Designing a nanobody against a SWIM zinc finger protein

A proline, set between a cysteine and a phenylalanine in a surface loop, offers its rigid, nonpolar ring as the landmark of this site. The target is a SWIM zinc finger family protein from Bacillaceae, and the binder is a nanobody. All structures and effects here come from structure prediction, with no binding measured.

Target sequence: MRDFSELMIEMEIHVNETIMKRGLTYYRENRIMDADIFPTHVHGIVNGKGDDYDTIVYLDQFENSICTCPFNGYCKHIAALVFYVQDHNEFMVEETNSFPAEIRGFSKDDLVQMIQTLGERNSFIRQAVLDYIRKEKP

Starting nanobody: QVQLQESGGGLVQAGGSLRLSCAASGSVDDIRVNGWYRQAPGKQRELVAVINNQGTFYADSVKGRFTISRDNAKNTVYLQMDSLRPEDTAVYYCNARTNTDSDEPYWGQGTQVTVSS

In silico complex, binder last:
């Protein structure tokens, strides 16, 4: 698990307190509709007032974080996604060279349980598995 | 009101380049965020690149190969696409969001990009 204490410090430096409080409210209201956590950044879909926004938080370069909303500066959607990352740091989407070999070492039943557990904890994984099943089954 | 028109799509061989343009008209001074999205057959539309006053973002699948830029004098946003791959084949859409309302973005009609191997 990655330690995100530096990310929180960087957010506190760049995001004013009022926006940070609004971001925490957004997170607590479950407005993070989807999130994909990579080693270097998180790409989230954050539900706004009448539209969803693509929100990107850079984990080691927070100052480069960006959102598709029209707010000038570090918006509440960015702050909301930081709070989400703090609580949901279970996955790196970045692949490993050994991934195919490692998964072949598990039984079918273990792989099914693994997919169910991961899908319950990460909506990106759940949707990706569903999309794959639907696309690959005629 | 903002109207967007994409151009520059077409057929290109893998490894080739294309430059997409997104010309804006209407209330162009209200635009705060420009994005490029793409949609391949049978897939959901995905963000490719975004530009605003703070900077740019690129999806991992295109980073290092694609460049978004904006020419304010021409009210046009570009997507330079280099080292194209067959998996870049999609309809490319530009969009814009304004600061006057928070709600829906303005979309172009799309331009087809086809990358042959």
């Amino acid at each position: 698990m990655r330690d995100f204490s530096e990310l929180m410090i960087e957010m506190e430096i760049h995001v004013n307190e009022t926006i940070m409080k609004r971001g925490l409210t957004y997170y607590r209201e479950n407005r993070i509709m989807d999130a994909d956590i990579f080693p270097t950044h998180v790409h989230g879909i954050v539900n706004g007032k009448g539209d969803d926004y693509d929100t990107i938080v850079y984990l080691d370069q927070f100052e480069n974080s960006i959102c598709t909303c029209p707010f000038n500066g570090y918006c509440k959607h960015i702050a909301a996604l930081v709070f989400y990352v703090q609580d949901h740091n279970e996955f790196m989407v970045e692949e490993t060279n050994s991934f195919p070999a490692e998964i072949r070492g598990f039984s079918k039943d273990d792989l099914v349980q693994m997919i169910q557990t991961l899908g319950e904890r990460n909506s990106f994984i759940r949707q990706a598995v569903l999309d794959y099943i639907r696309k690959e089954k005629p | 009101q903002v109207q967007l028109q994409e151009s520059g799509g077409g057929l290109v061989q893998a490894g080739g380049s294309l430059r997409l343009s997104c010309a804006a008209s209407g209330s162009v001074d209200d635009i705060r965020v420009n994005g490029w999205y793409r949609q391949a057959p049978g897939k959901q539309r995905e963000l490719v690149a975004v530009i605003n006053n703070q900077g740019t973002f690129y999806a991992d699948s295109v980073k290092g190969r694609f460049t978004i830029s904006r020419d304010n004098a021409k009210n046009t946003v570009y997507l330079q696409m280099d080292s194209l791959r067959p998996e870049d084949t999609a309809v490319y859409y530009c969009n814009a969001r304004t600061n006057t309302d928070s709600d829906e973005p303005y979309w172009g009609q799309g331009t087809q990009v086809t990358v042959s191997s």

Numbering runs sequentially along each chain and follows no antibody scheme. At the start, the nanobody's CDR1 touches target Thr68 and Pro70, its CDR2 gathers around target Ile66, and its CDR3 reaches target Asp51 and Tyr53. Every swap is made in the incumbent, the best nanobody so far, which changes only when a mutant beats it.

Problem 1. What does changing arginine 97 to tyrosine in CDR3 do?

Solution. The predicted effect is negative. Arg97 forms a salt bridge with target Asp51, lies against Tyr53, and hydrogen bonds to Thr68 and the Asp52 backbone. The mutant cannot be placed reliably, so the loss of that network is only a likely explanation.

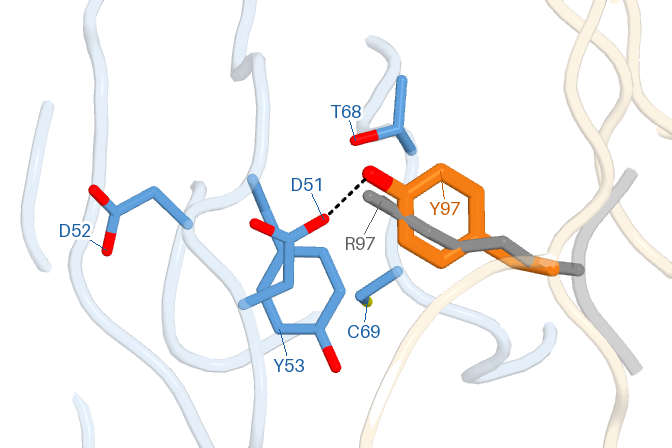
Arginine 97 (gray) to tyrosine (orange), with target residues including Asp51, Tyr53 and Thr68 in blue. Only one of the repeated predictions is pictured each time, with dashes for its possible hydrogen bonds; only those that persist from model to model count as bonds in the text.

Problem 2. How does the design fare with arginine 32 to tyrosine and arginine 97 to serine?

Solution. The pair is predicted to be severely damaging. In the incumbent, Arg32 of CDR1 rests on target Pro70, while the mutant has no dependable pose. Serine is probably too short to span the contacts of Arg97, though the two swaps cannot be judged separately.

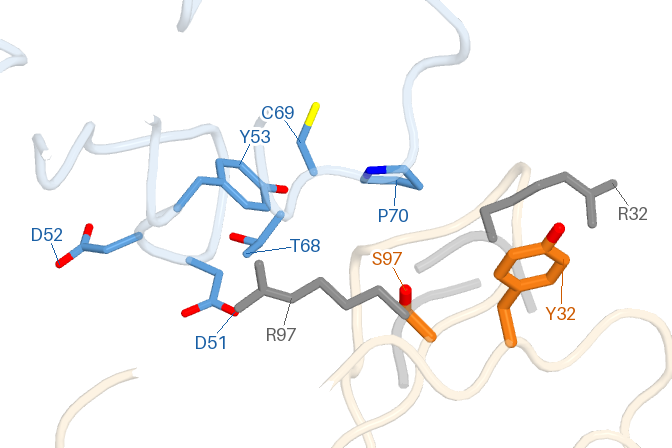
Arginine 97 to serine and arginine 32 to tyrosine, laid onto the earlier pose near target Asp51, Tyr53 and Pro70.

Problem 3. What follows from phenylalanine 57 to tryptophan with arginine 97 to lysine?

Solution. A strongly negative effect is predicted, and the binding geometry becomes uncertain. Lysine keeps the charge but lacks arginine's flat array of hydrogen bond donors. In CDR2, tryptophan may crowd the place where Phe57 meets target His41, Ile56 and Ile66. Either swap could be responsible.

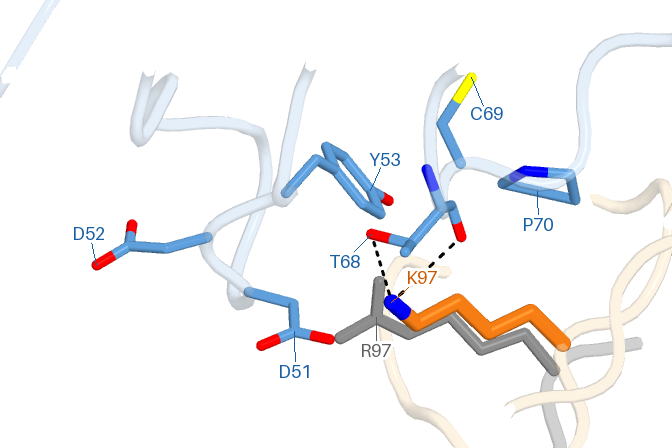
Arginine 97 to lysine, near target Asp51, Tyr53 and Thr68.

Problem 4. What about phenylalanine 57 to methionine alone?

Solution. This swap is predicted to be damaging. Methionine keeps target Ile56 and Ile66, leaves His41, and reaches Asp54, Cys67 and Thr68. Binder Asn52 and Asp60 also gain hydrogen bonds. Those additions do not explain the decline, but a rigid aromatic ring may suit this surface better than a flexible chain.

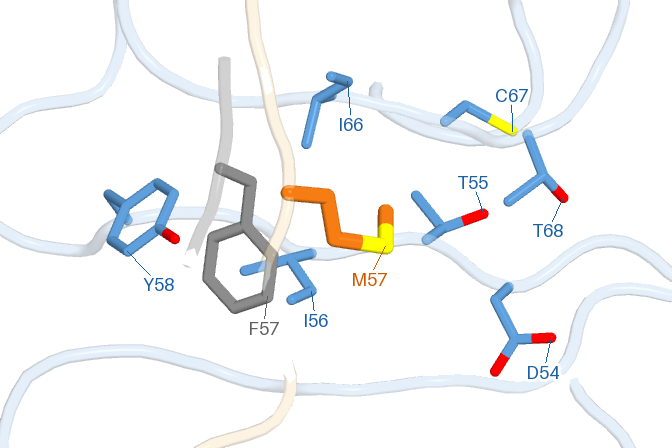
Phenylalanine 57 to methionine, with target Asp54, Ile56, Ile66 and Thr68.

Problem 5. What is the effect of glycine 55 to asparagine plus threonine 98 to valine?

Solution. The predicted effect is positive, and this mutant becomes the incumbent. Gly55 in CDR2 only grazes target Ile66, whereas Asn55 hydrogen bonds to the target backbone at Glu63, Asn64 and Ser65 and nestles against Asn64 and Ile66. Binder Gln54 stops packing against target Gly73. Position 98 in CDR3 just brushes target Pro70 either way, so Asn55 looks the likelier contributor, although it is not tested alone.

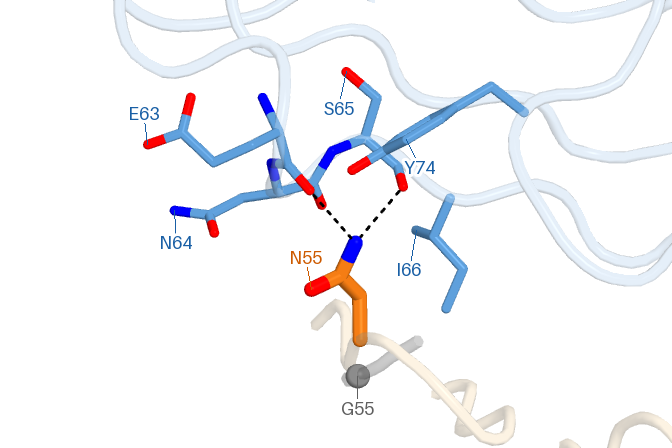
Glycine 55 to asparagine, beside target Glu63, Asn64, Ser65 and Ile66.

Problem 6. How do arginine 32 to asparagine and proline 105 to glycine perform together?

Solution. They are predicted to be advantageous, and both pass into the incumbent. Asn32 keeps the packing against target Pro70 and adds a hydrogen bond to its backbone. Binder Val33 and Asn99 now meet that proline too, and framework Leu47 reaches target Thr68. Position 105 in CDR3 gives up a faint contact with target Asp51. A shorter side chain, a more flexible CDR3, or both may let the loops close around the proline.

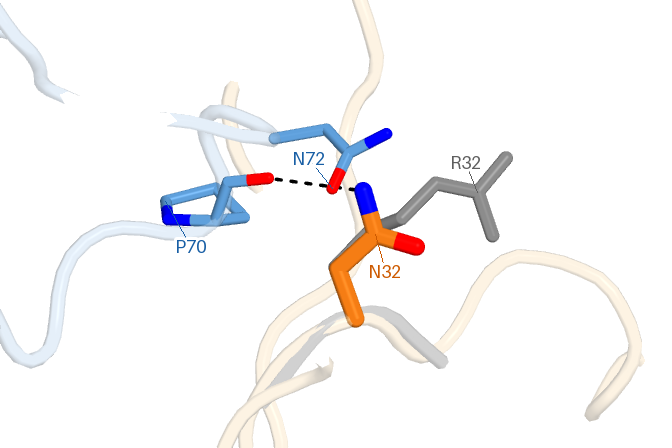
Arginine 32 to asparagine, with target Pro70 and Asn72.

Problem 7. What happens with asparagine 32 to tyrosine and valine 98 to threonine?

Solution. Here the predicted effect is negative. Tyr32 lies against target Pro70 and Asn72 but lacks the backbone hydrogen bond, and binder Val33 and Asn99 lose the proline. Position 98 remains marginal. The bulky ring may hold the loops away, though a cost from threonine cannot be excluded.

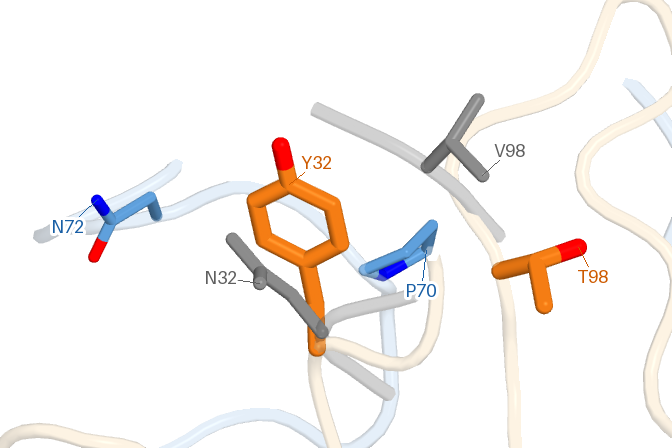
Asparagine 32 to tyrosine and valine 98 to threonine, with target Pro70 and Asn72.

Problem 8. How does asparagine 55 to tryptophan turn out?

Solution. It is predicted to be highly damaging, and no trustworthy pose emerges. A large indole probably cannot fit where the small amide bonds to the target backbone from Glu63 to Ser65.

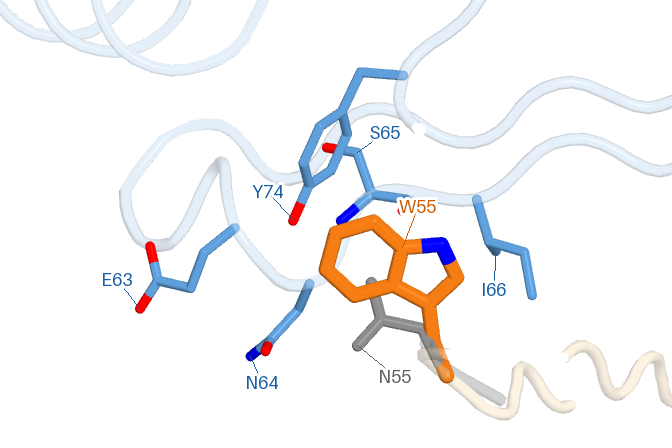
Asparagine 55 to tryptophan, laid onto the earlier pose beside target Glu63 through Ile66.

Problem 9. What comes of asparagine 55 to glycine with valine 98 to threonine?

Solution. Restoring these starting residues has a negative predicted effect. Gly55 loses the bonds to the target backbone, binder Val50 leaves target Ile66, and binder Val33 and Asp103 leave target Pro70. A new hydrogen bond from binder Asn32 to target Asn72 apparently does not make up the difference.

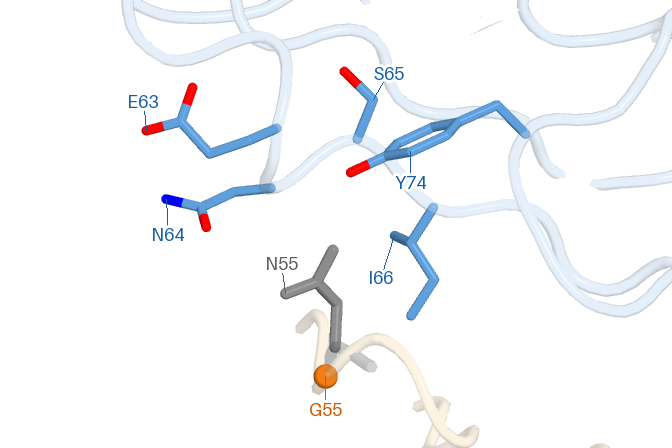
Asparagine 55 to glycine, with target Glu63, Asn64, Ser65 and Ile66.

Problem 10. What do valine 50 to glycine and aspartate 101 to glutamate do?

Solution. The predicted effect is strongly negative. Val50 in CDR2 sits on target Ile66 and Thr68, while glycine scarcely reaches Ile66. Position 101 in CDR3 keeps its backbone hydrogen bond to target Lys49, so a cavity at position 50 is the more plausible cause. Binder Val33 also loses target Pro70, although binder Phe57 and Asp103 gain contacts.

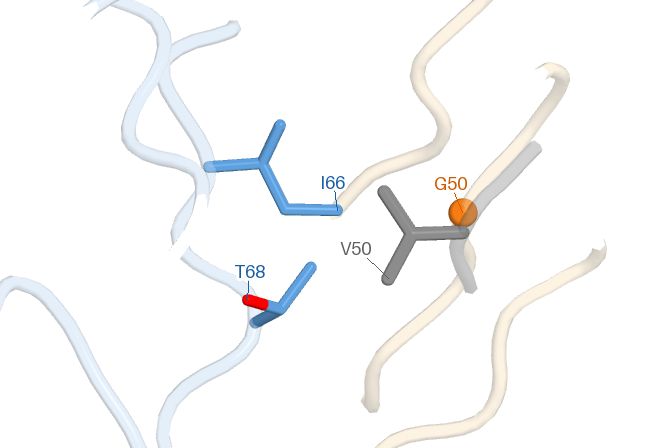
Valine 50 to glycine, with target Ile66 and Thr68.

Problem 11. How does the design respond to asparagine 53 to proline in CDR2?

Solution. The swap is predicted to be tolerated, with no clear change, so the incumbent stays. Asn53 hardly touches target Asn72, and proline makes no lasting contact. There seems to be little at this position to lose.

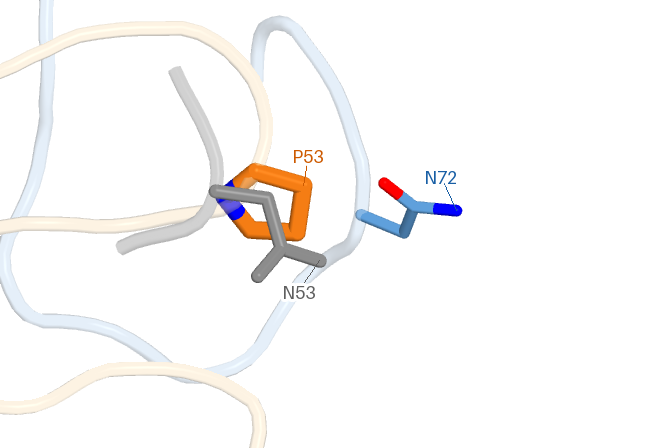
Asparagine 53 to proline, near target Asn72.

Problem 12. What results from glutamine 54 to asparagine and arginine 97 to glutamate?

Solution. This mutant is predicted to be very damaging, and its placement is unreliable. Glutamate would put a negative charge near target Asp51, inviting repulsion. Shortening binder Gln54 in CDR2 could also break the hydrogen bond it now makes to target Asn72.

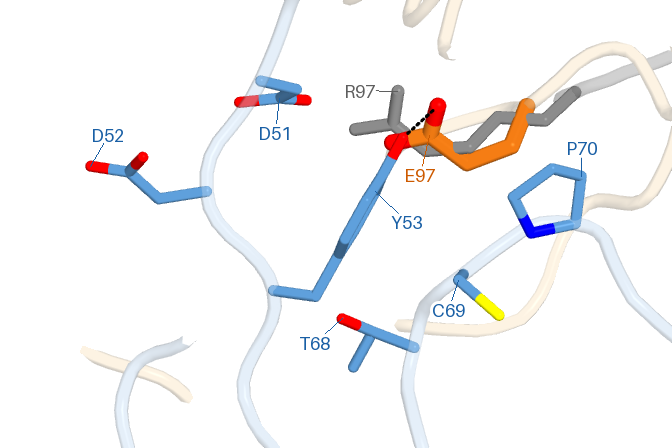
Arginine 97 to glutamate, with target Asp51, Asp52, Tyr53 and Pro70.

Problem 13. What does asparagine 55 to arginine bring?

Solution. Its predicted effect is negative. Arginine still touches target Asn64 and bonds to the Ser65 backbone, but it loses the bonds to Glu63 and Asn64 and the packing on Ile66. A compact amide seems better matched to this stretch of main chain.

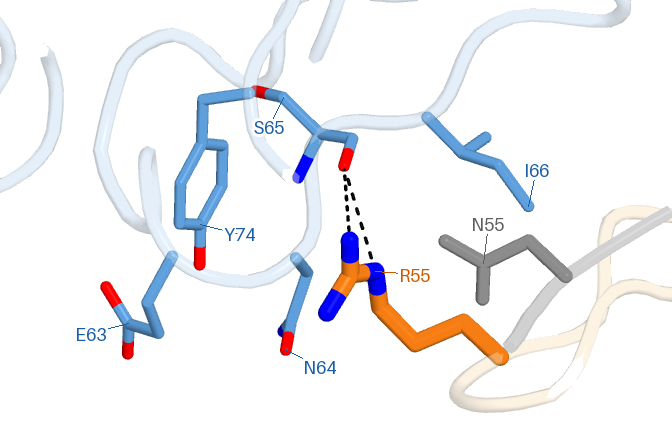
Asparagine 55 to arginine, beside target Glu63, Asn64 and Ser65.

Problem 14. How does arginine 97 to asparagine fare alongside aspartate 103 to tryptophan?

Solution. The predicted effect is about neutral, and neither swap is kept. Asn97 retains target Pro70 and the Thr68 backbone but gives up Tyr53 and the Asp51 salt bridge. Position 103 in CDR3 trades a salt bridge with target Lys49 for broad packing across Lys49, Tyr53, Cys69, Pro70, Phe71 and His77. Binder Val33 and Leu47 lose some packing. Tryptophan may offset the missing arginine, but neither swap is tested alone.

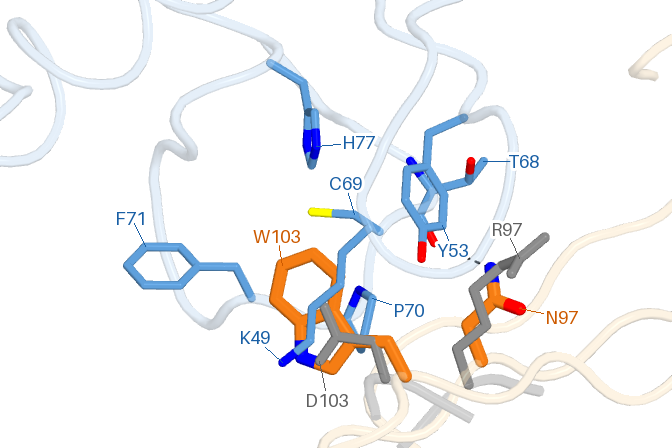
Aspartate 103 to tryptophan and arginine 97 to asparagine, with target Lys49, Tyr53, Pro70, Phe71 and His77.

Problem 15. What happens on changing the nanobody's tyrosine 58 to glutamate?

Solution. The swap is predicted to be advantageous and joins the incumbent. Neither side chain at this CDR2 position makes steady contact with the target, so direct contacts do not explain the gain. Nearby framework Asp60 acquires a hydrogen bond to target His41, which suggests an indirect effect.

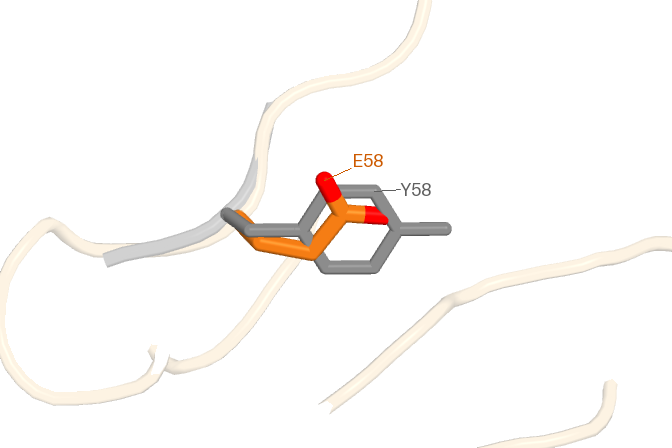
Tyrosine 58 to glutamate, with no target residue close enough to draw.

Problem 16. What does arginine 97 to tyrosine do in this incumbent?

Solution. Once again it is predicted to be damaging. Tyr97 hydrogen bonds to target Asp51 and lies against Asp51, Tyr53 and Pro70, but the salt bridge and the Thr68 backbone bond disappear. Binder Val33 also slips off the proline. A neutral ring appears to replace only part of what arginine supplies.

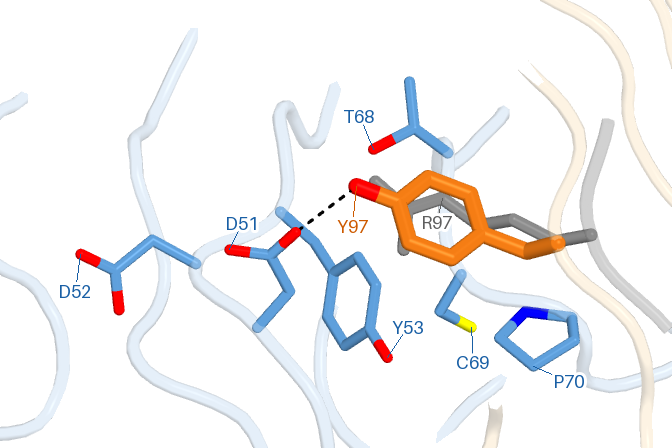
Arginine 97 to tyrosine, among target Asp51, Tyr53, Thr68 and Pro70.

Problem 17. What is the outcome of valine 33 to leucine with asparagine 55 to glutamine?

Solution. A large negative effect is predicted. Leu33 in CDR1 keeps target Thr68 but loses Pro70. Gln55 holds only the backbone bond to target Glu63 and the packing on Asn64, and binder Gln54 loses its bond to target Asn72. Each swap adds just one carbon, which suggests a tight fit at one or both positions.

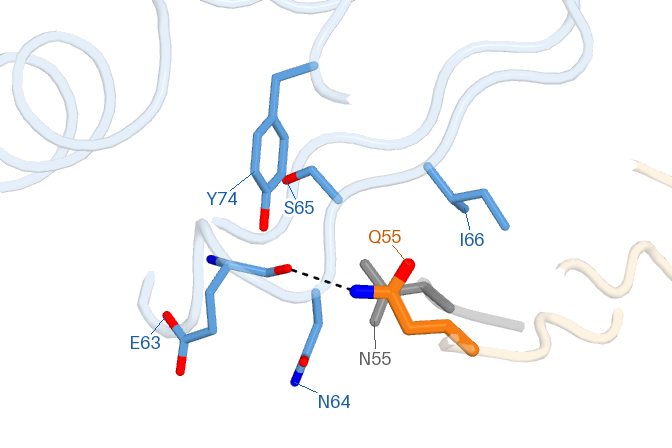
Asparagine 55 to glutamine, with target Glu63, Asn64, Ser65 and Ile66.

Problem 18. How does valine 50 to leucine fare?

Solution. It is predicted to be severely damaging. Leucine still meets target Ile66 and Thr68, but its surroundings shift. Binder Val33, Leu47 and Asp60 lose their respective contacts with target Pro70, Thr68 and His41, while others form, including a bond from binder Tyr37 to target Asp54. The extra bulk may push the nanobody into a poorer fit.

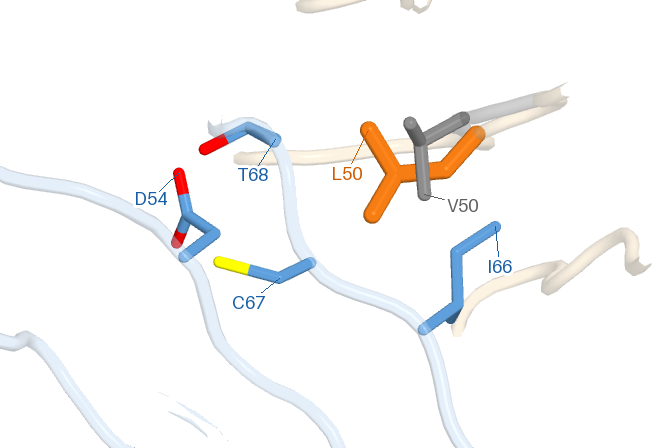
Valine 50 to leucine, with target Asp54, Ile66, Cys67 and Thr68.

The best design overall is the mutant from Problem 15, predicted to be far better than the start and modelled with a confident interface. It carries arginine 32 to asparagine, glycine 55 to asparagine, tyrosine 58 to glutamate, threonine 98 to valine and proline 105 to glycine.

Final nanobody: QVQLQESGGGLVQAGGSLRLSCAASGSVDDINVNGWYRQAPGKQRELVAVINNQNTFEADSVKGRFTISRDNAKNTVYLQMDSLRPEDTAVYYCNARVNTDSDEGYWGQGTQVTVSS

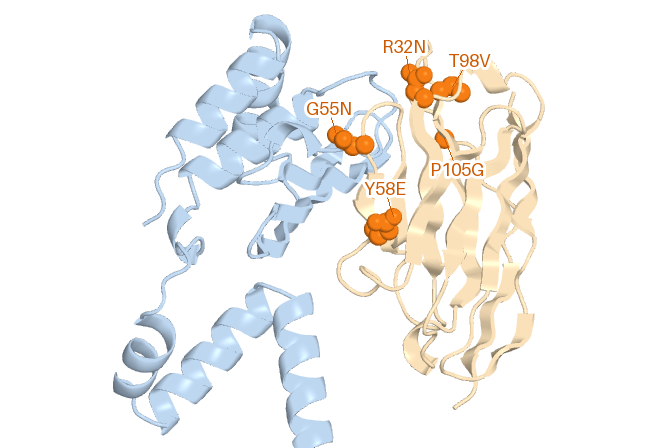
The whole final complex, with the target pale blue, the binder pale orange and the side chains that differ from the start as orange spheres.

Against this target, the predictions favor small amides that bond to exposed backbone. The clearest case is binder Asn55 along target Glu63 to Ser65. Binder Asn32 at target Pro70 fits the same pattern, though it is only tested with other swaps. They also favor closely sized nonpolar side chains: Val50 on target Ile66 and Thr68, Phe57 on target His41 and Ile56, and probably Val33 on target Thr68 and Pro70.

At binder position 97 they favor arginine, facing target Asp51 and Tyr53, with Asn97 plus Trp103 as a roughly equal alternative. Away from direct contact, binder position 58 prefers glutamate to tyrosine, and position 53 accepts proline. The changes predicted to be worth avoiding are longer or bulkier side chains at 55, leucine and probably glycine at 50, methionine at 57, and removing Arg97 with nothing to compensate.